# Design review: a minibinder against RimM

The target is the ribosome maturation factor RimM from Chloroflexota, a protein that helps assemble the small ribosomal subunit. Its binding site combines hydrophobic strand surfaces, a short helical stretch and loops rich in acidic residues.

Target sequence: MSNPNDPTPENQDSGSPIPGEPEFLAVGKLLRTHGLHGEMHLALWTDFPERLQPGVQVYVGKAHQPVHIKNLRGAEDDPLIAFAEFDNREDAAQFRNQVVFVRTADLPPLPDDEIYLHQLIGLRVVQDEDGAALGVLAEILETGANDVFLVRRENGPDLLLPDIDSVILKINLDQGEIRVHLLPGLLPEV

The 66-residue starting binder: GLELVAALPYEANDGEPRIFMEFRDDDGETVYLIAKLDDDGRADPDSVELVDREAHEFLKVRRPRN

Folding the sequences together gives this model.
């Protein structure tokens, strides 16, 4: 399932996220209605589907309308979601094809060896051997095998680094740094 | 069509050779593809996948390799 949808960056919030990170993160997409009581099929896009529990506040659509999960049920490959604010089919149908988000500021901490992908954006990327600055991490590209880090350089083309053990040696969020080993051919010729 | 801009062969953590490819489409937009490499060092056409961009805009996690 490819991911077509980008949230818009237009929110003001007293619990501001770190500068440069998205305020909202997509978790799925609302599909067709199911039944008469406001359930909708949900395409899940998150690594944390188990966090979508009754009572949890999420946000729907480009307006990031706050709603509360009433129920999430059904088969793992065909989940059904309902929201407390929309308990009938006509009200729910207005949200067909809308993206469901969570707010970045509400995320719980992770274990020390795990990192939310959005926390990587903006980190300095340095070559391990000599500490030379290569650029900043600007984008993460998802593949079926491994992710690829897109590093924006001040001078020169973007640098593409596969997230594999031989290339990404250490990520230090406290120091704001990703230490890397460049394979032959990773730097574009000038 | 798609114009090849750059290609990066590498060996993934699972030991399988891959090639990551950057293309430019007719509108000037960048498209990324990834494929497995065959024994001759060529991209296996049956393994080609479109690379999803901006994964950081989703609630997703990086975990250590198992």
């Amino acid at each position: 399932m490819s991911n077509p949808n980008d949230p818009t960056p237009e929110n003001q919030d007293s619990g501001s996220p770190i500068p440069g990170e998205p305020e909202f993160l997509a978790v799925g997409k609302l599909l067709r209605t199911h039944g008469l009581h406001g359930e909708m099929h949900l395409a899940l896009w998150t690594d944390f589907p188990e966090r979508l529990q009754p009572g949890v506040q999420v946000y729907v659509g480009k307006a990031h309308q706050p709603v509360h999960i009433k129920n999430l049920r059904g088969a793992e490959d065909d989940p059904l979601i309902a929201f407390a604010e929309f308990d009938n089919r006509e009200d729910a149908a207005q949200f067909r094809n809308q993206v469901v988000f969570v707010r970045t500021a509400d995320l719980p901490p992770l274990p020390d060896d795990e990192i939310y992908l959005h926390q990587l954006i903006g980190l300095r990327v340095v070559q391990d051997e000599d500490g030379a600055a290569l650029g900043v991490l600007a984008e993460i590209l998802e593949t079926g095998a491994n992710d690829v880090f897109l590093v924006r350089r001040e001078n020169g083309p973007d640098l593409l680094l596969p997230d594999i053990d031989s290339v990404i040696l250490k990520i230090n969020l406290d120091q704001g740094e990703i230490r890397v080993h460049l394979l032959p051919g990773l730097l574009p010729e000038v | 069509g798609l114009e090849l801009v750059a290609a990066l062969p590498y060996e993934a953590n699972d030991g399988e050779p891959r090639i990551f490819m950057e293309f430019r489409d007719d509108d000037g937009e960048t498209v990324y593809l990834i494929a497995k490499l065959d024994d001759d060092g060529r991209a296996d056409p049956d393994s080609v996948e479109l690379v999803d961009r901006e994964a950081h805009e989703f609630l997703k996690v990086r975990r250590p390799r198992n």

The binder meets this site with a three-stranded sheet and a long C-terminal tail. Each step applies substitutions to the parent, the best design so far, and is compared with it. All structures and binding effects here are computed, and experiments would be needed to confirm them.

## The middle of the tail and the sheet face

With E57P + F58Y + L59F, predicted binding is reduced. The binder's F59 keeps the leucine's hydrophobic neighbors, including target L25, V27 and F48, and also reaches R51 and P108. Binder P57 adds packing and Y58 stays against target W45, but binder A55 loses its backbone hydrogen bond to target I140. The bulkier tail may simply fit less comfortably.

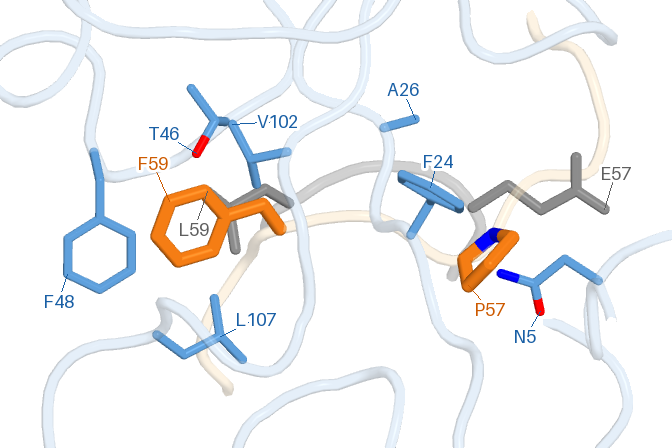
L59F and E57P near target A26, F48 and L107, with old side chains gray, new ones orange and target residues blue. Throughout, dashed lines are the polar contacts of just the one model drawn; some don't hold up in repeat predictions, and the text doesn't count them.

Y10E + Y32E is predicted to bind far worse. Binder position 10 gives up its packing against target N146 and P162, while position 32 keeps target L141 but loses L150. The likely cost is replacing aromatic rings with carboxylates, which are expensive to desolvate against a largely nonpolar surface.

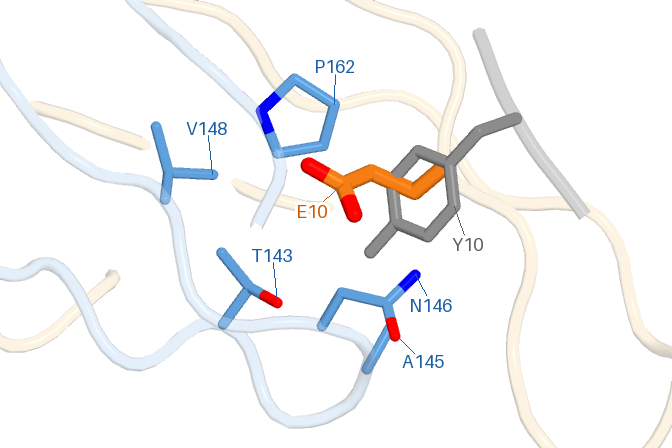
Y10E beside target N146, V148 and P162.

The calculation favors I34Y + F58K, which becomes the parent. On the binder's third strand, Y34 retains target T143 and extends to A145. Binder K58 leaves target A26, stays against W45 and forms a salt bridge with E142. Either the broader packing or the new charge pair could account for the gain.

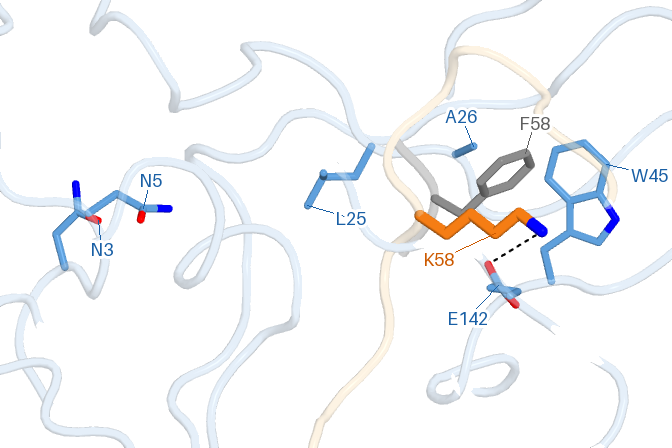
F58K with target A26, W45 and E142.

Y10F + R18K + L59V is inferior by the score. The binder shifts, and its shorter, branched V59 loses target L25, V27 and L107 along with the backbone bond to A26. Lacking a hydroxyl, binder F10 no longer hydrogen-bonds to target N146, while position 18 remains peripheral. The displaced tail is a plausible cause, though it is not isolated.

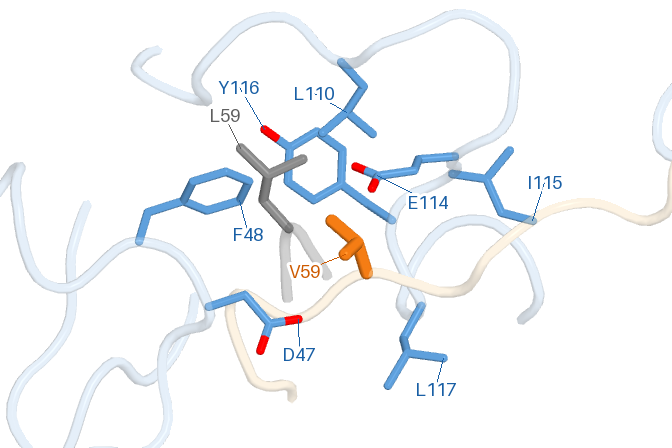
L59V near target D47, F48, L110 and Y116.

K58Y + L59P is expected to hurt. The binder's Y58 regains target A26 but forfeits the salt bridge to E142. Binder P59 still rests against target L25, V27 and L107, yet loses F48, Y116 and the backbone bond to A26, consistent with proline having no amide hydrogen. Either set of losses could matter.

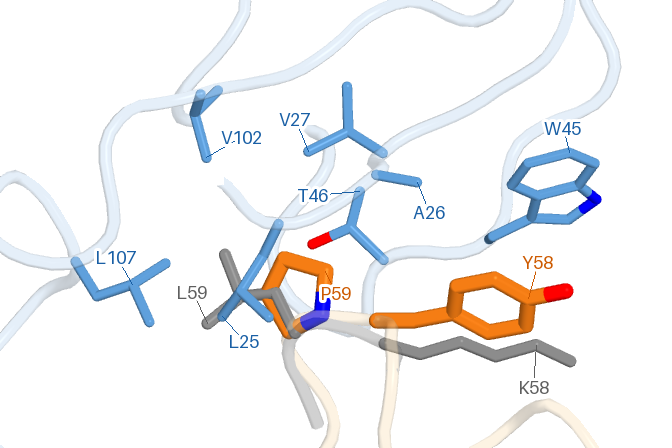
L59P and K58Y among target L25, V27, W45 and L107.

Predicted binding is essentially unchanged by E22V + H56F + P64K, so the parent stays. Binder F56 adds packing against target A26 and W45, and binder K64 hydrogen-bonds to the backbone of target D112 and D113. Position 22 remains at the fringe. These gains may be offset by the lost salt bridge between binder R63 and target E114.

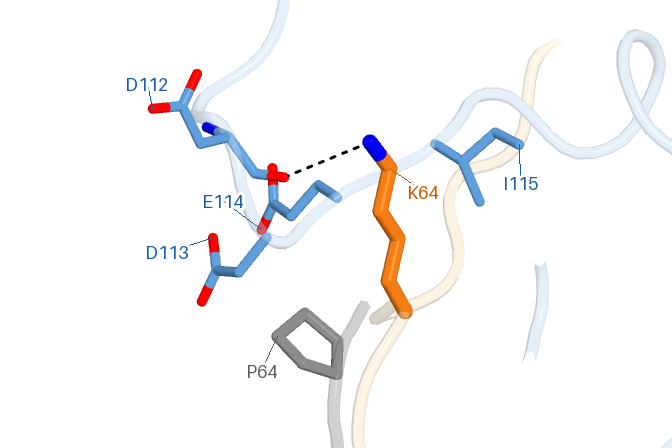
P64K alongside target D112, D113, E114 and I115.

K58R + L59A + R65N comes out about level with the parent and is not kept. The binder's A59 sheds the leucine's packing but preserves the backbone bonds to target A26, T46 and D47. Binder R58 lacks the salt bridge to target E142, while binder N65 gains a hydrogen bond to target D165. Backbone pairing may matter more than bulk at position 59, although compensation is also possible.

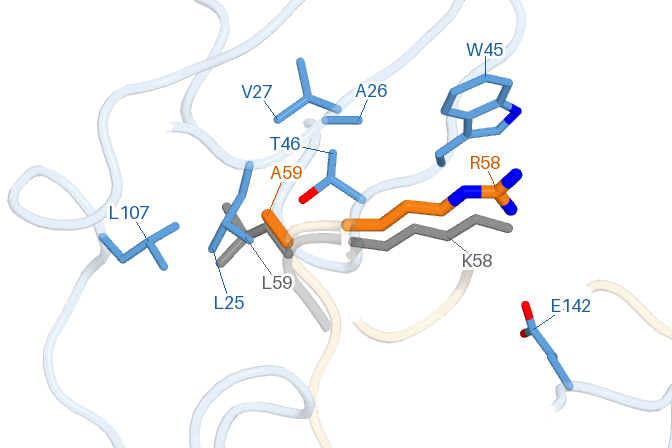
L59A and K58R near target A26, W45, T46 and E142.

F20E + Y34M + E49D is strongly disfavored by the calculation. In the parent, F20 sits on the middle strand and covers target L141, T143, V148 and L160; glutamate hardly reaches this patch. Binder M34 also loses target A145, while position 49 stays marginal. Putting a charge at the center of the hydrophobic face is probably the main penalty.

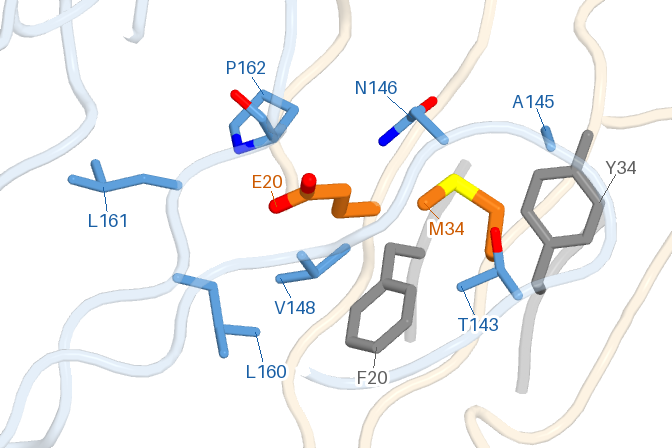
F20E and Y34M facing target T143, A145, V148 and L160.

## The far end of the tail and the interface edges

E57K + L59P + R62Y is predicted to bind better and is carried forward. The binder's Y62 trades a salt bridge with target D163 for a hydrogen bond and adds packing against L117, L120 and F149. Binder K57 keeps only its backbone bond to target A26, and P59 makes the same contacts as in its earlier, disfavored combination. Tyrosine, suited to a hydrophobic pocket with a polar rim, is therefore the likeliest contributor, though it is never tested alone.

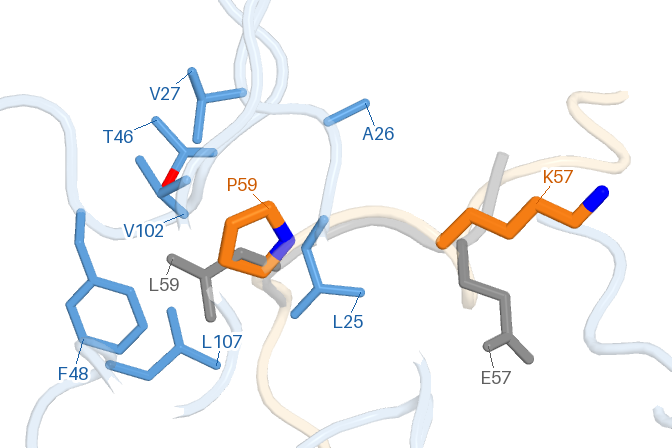
L59P and E57K beside target L25, A26, V27 and T46.

Predicted binding is greatly reduced with R53L + R63Y + P64S. Binder position 53 loses its salt bridge to target E139 and its packing against L141, and position 63 loses its salt bridge to target E114. Binder S64 exchanges contact with target I115 for a backbone bond to D113. Removing positive charge beside such an acidic surface plausibly explains the drop.

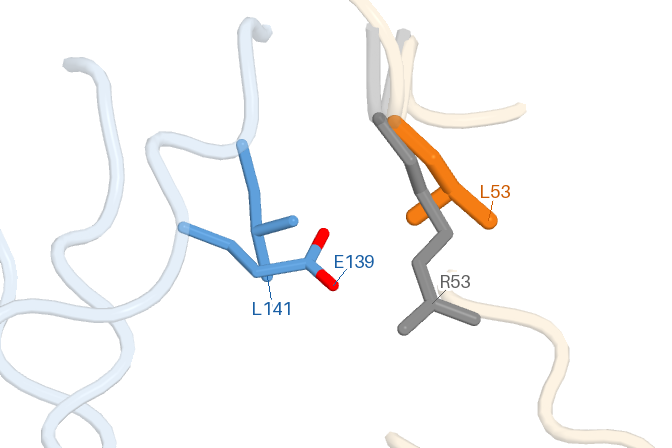
R53L next to target E139 and L141.

A12M + H56F is predicted to bind worse. Binder M12 gains packing against target A145 and N146, and binder F56 adds target I140 to the histidine's contacts. Binder L8 does lose target P162, but the contacts offer no clear explanation.

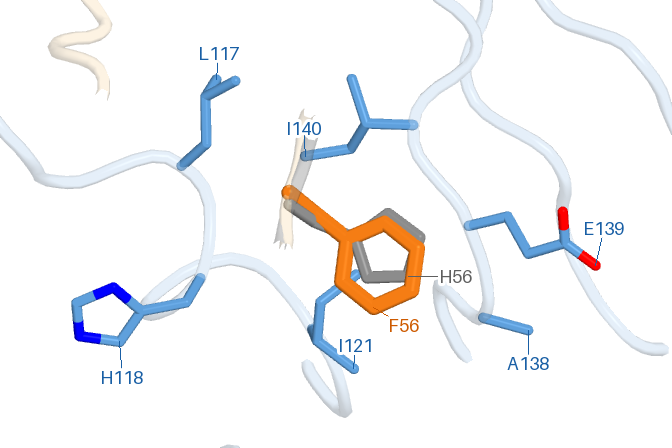
H56F among target L117, I121, E139 and I140.

Y10F + R18Y + P64R is superior by the score and becomes the parent. Where proline touches target I115, the binder's R64 instead forms salt bridges with target D163 and D165 and hydrogen-bonds to the backbone of I168. Binder Y18 settles against target A145, while binder F10 keeps target P162 but loses N146 and I164. Matching arginine to the acidic loop seems the strongest explanation, though the substitutions are not separated.

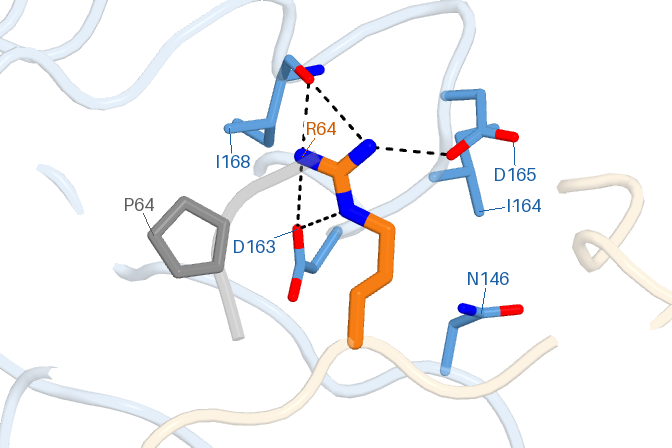
P64R with target D163, I164, D165 and I168.

## Side chains and backbone along the tail

K60N + Y62Q + R65I is expected to hurt severely. Binder position 60 loses its salt bridge to target E142 and its backbone bond to L117. Binder Q62 retains only target L117 from the tyrosine's pocket, and binder I65 lets go of the target loop from T143 to N146. Several anchors disappear together, so their shares of the loss are unknown.

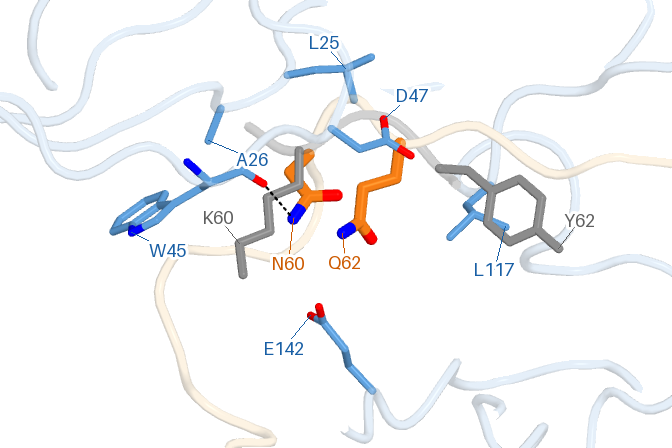
Y62Q and K60N with target W45, D47, L117 and E142.

K57R + P59S leaves predicted binding about the same, and the parent is retained. Binder R57 keeps the backbone bond to target A26. Binder S59 gives up the proline's packing but adds hydrogen bonds to target A26 and T46, which suggests an even trade between nonpolar contact and polar pairing.

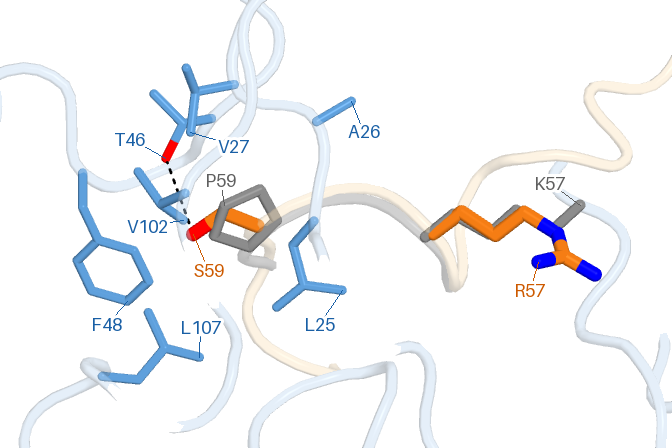
P59S and K57R near target L25, A26, V27 and T46.

The calculation disfavors D39A + P59A + Y62R. Binder R62 restores the salt bridge to target D163 but loses packing against I115, L117, L120 and F149. Position 39 lies off the interface, and A59 makes a trade much like the serine's. By inference, this pocket prefers the aromatic ring to a charge pair.

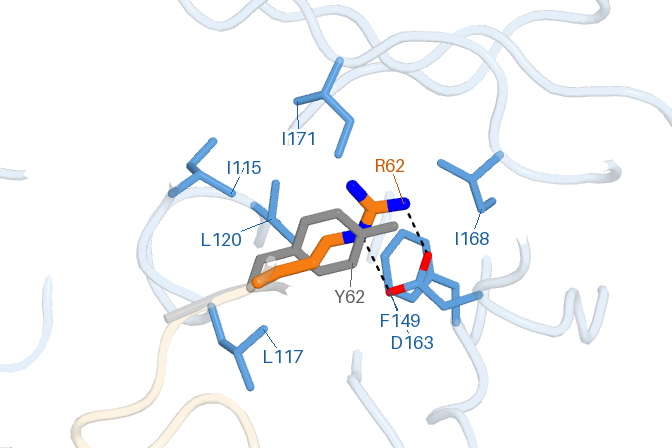
Y62R among target L117, L120, F149 and D163.

With P59N + R64G, the design is inferior by the score. Binder N59 hydrogen-bonds to target A26, T46 and D47 and touches L25 and F48. Binder G64 has no stable contact, so the arginine's hold on target D163, D165 and I168 is gone. That loss, perhaps with added flexibility from glycine, is the more probable cause.

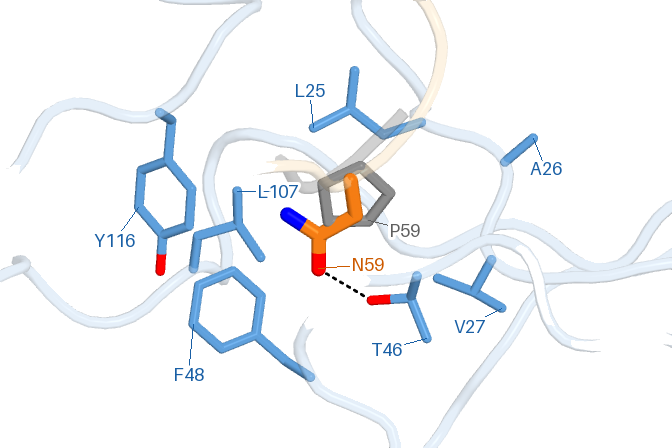
P59N beside target L25, A26, T46 and F48.

## The whole interface

The best design comes from I34Y + F58K, then E57K + L59P + R62Y, then Y10F + R18Y + P64R. It is predicted to bind far better than the start, and its interface is modelled with confidence.

Final sequence: GLELVAALPFEANDGEPYIFMEFRDDDGETVYLYAKLDDDGRADPDSVELVDREAHKKPKVYRRRN

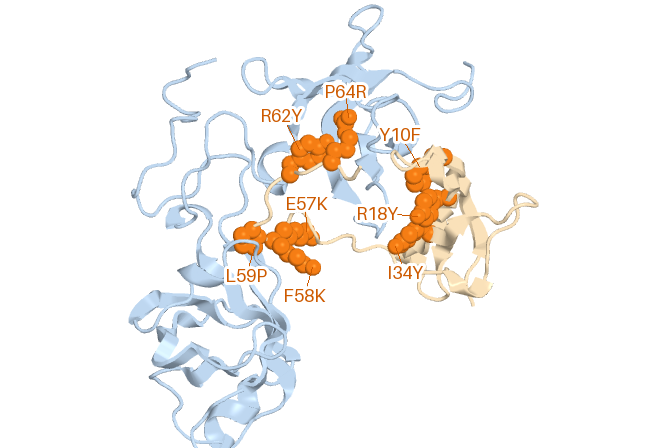
The final complex, with the target pale blue, the binder pale orange and side chains that differ from the start as orange spheres.

The predictions favor an aromatic sheet face, with binder F10, F20, Y32 and Y34 covering target L141, T143, V148, L160 and P162. In the tail, they favor tyrosine at position 62 for the pocket around target L120 and F149. They also favor basic side chains opposite the target's acids: binder R53 at target E139, K60 at target E142, R63 at target D47, and R64 at target D163 and D165. Binder R65 holds the target loop around A145.

Binder position 59 appears more permissive: proline, serine or alanine can serve in some combinations, each keeping backbone pairing with target D47. All these preferences are inferred from combined substitutions. The calculation argues against acidic residues on the sheet face, against stripping the tail of its aromatic and basic anchors, and against adding bulk at binder positions 56 or 59 merely to gain contacts.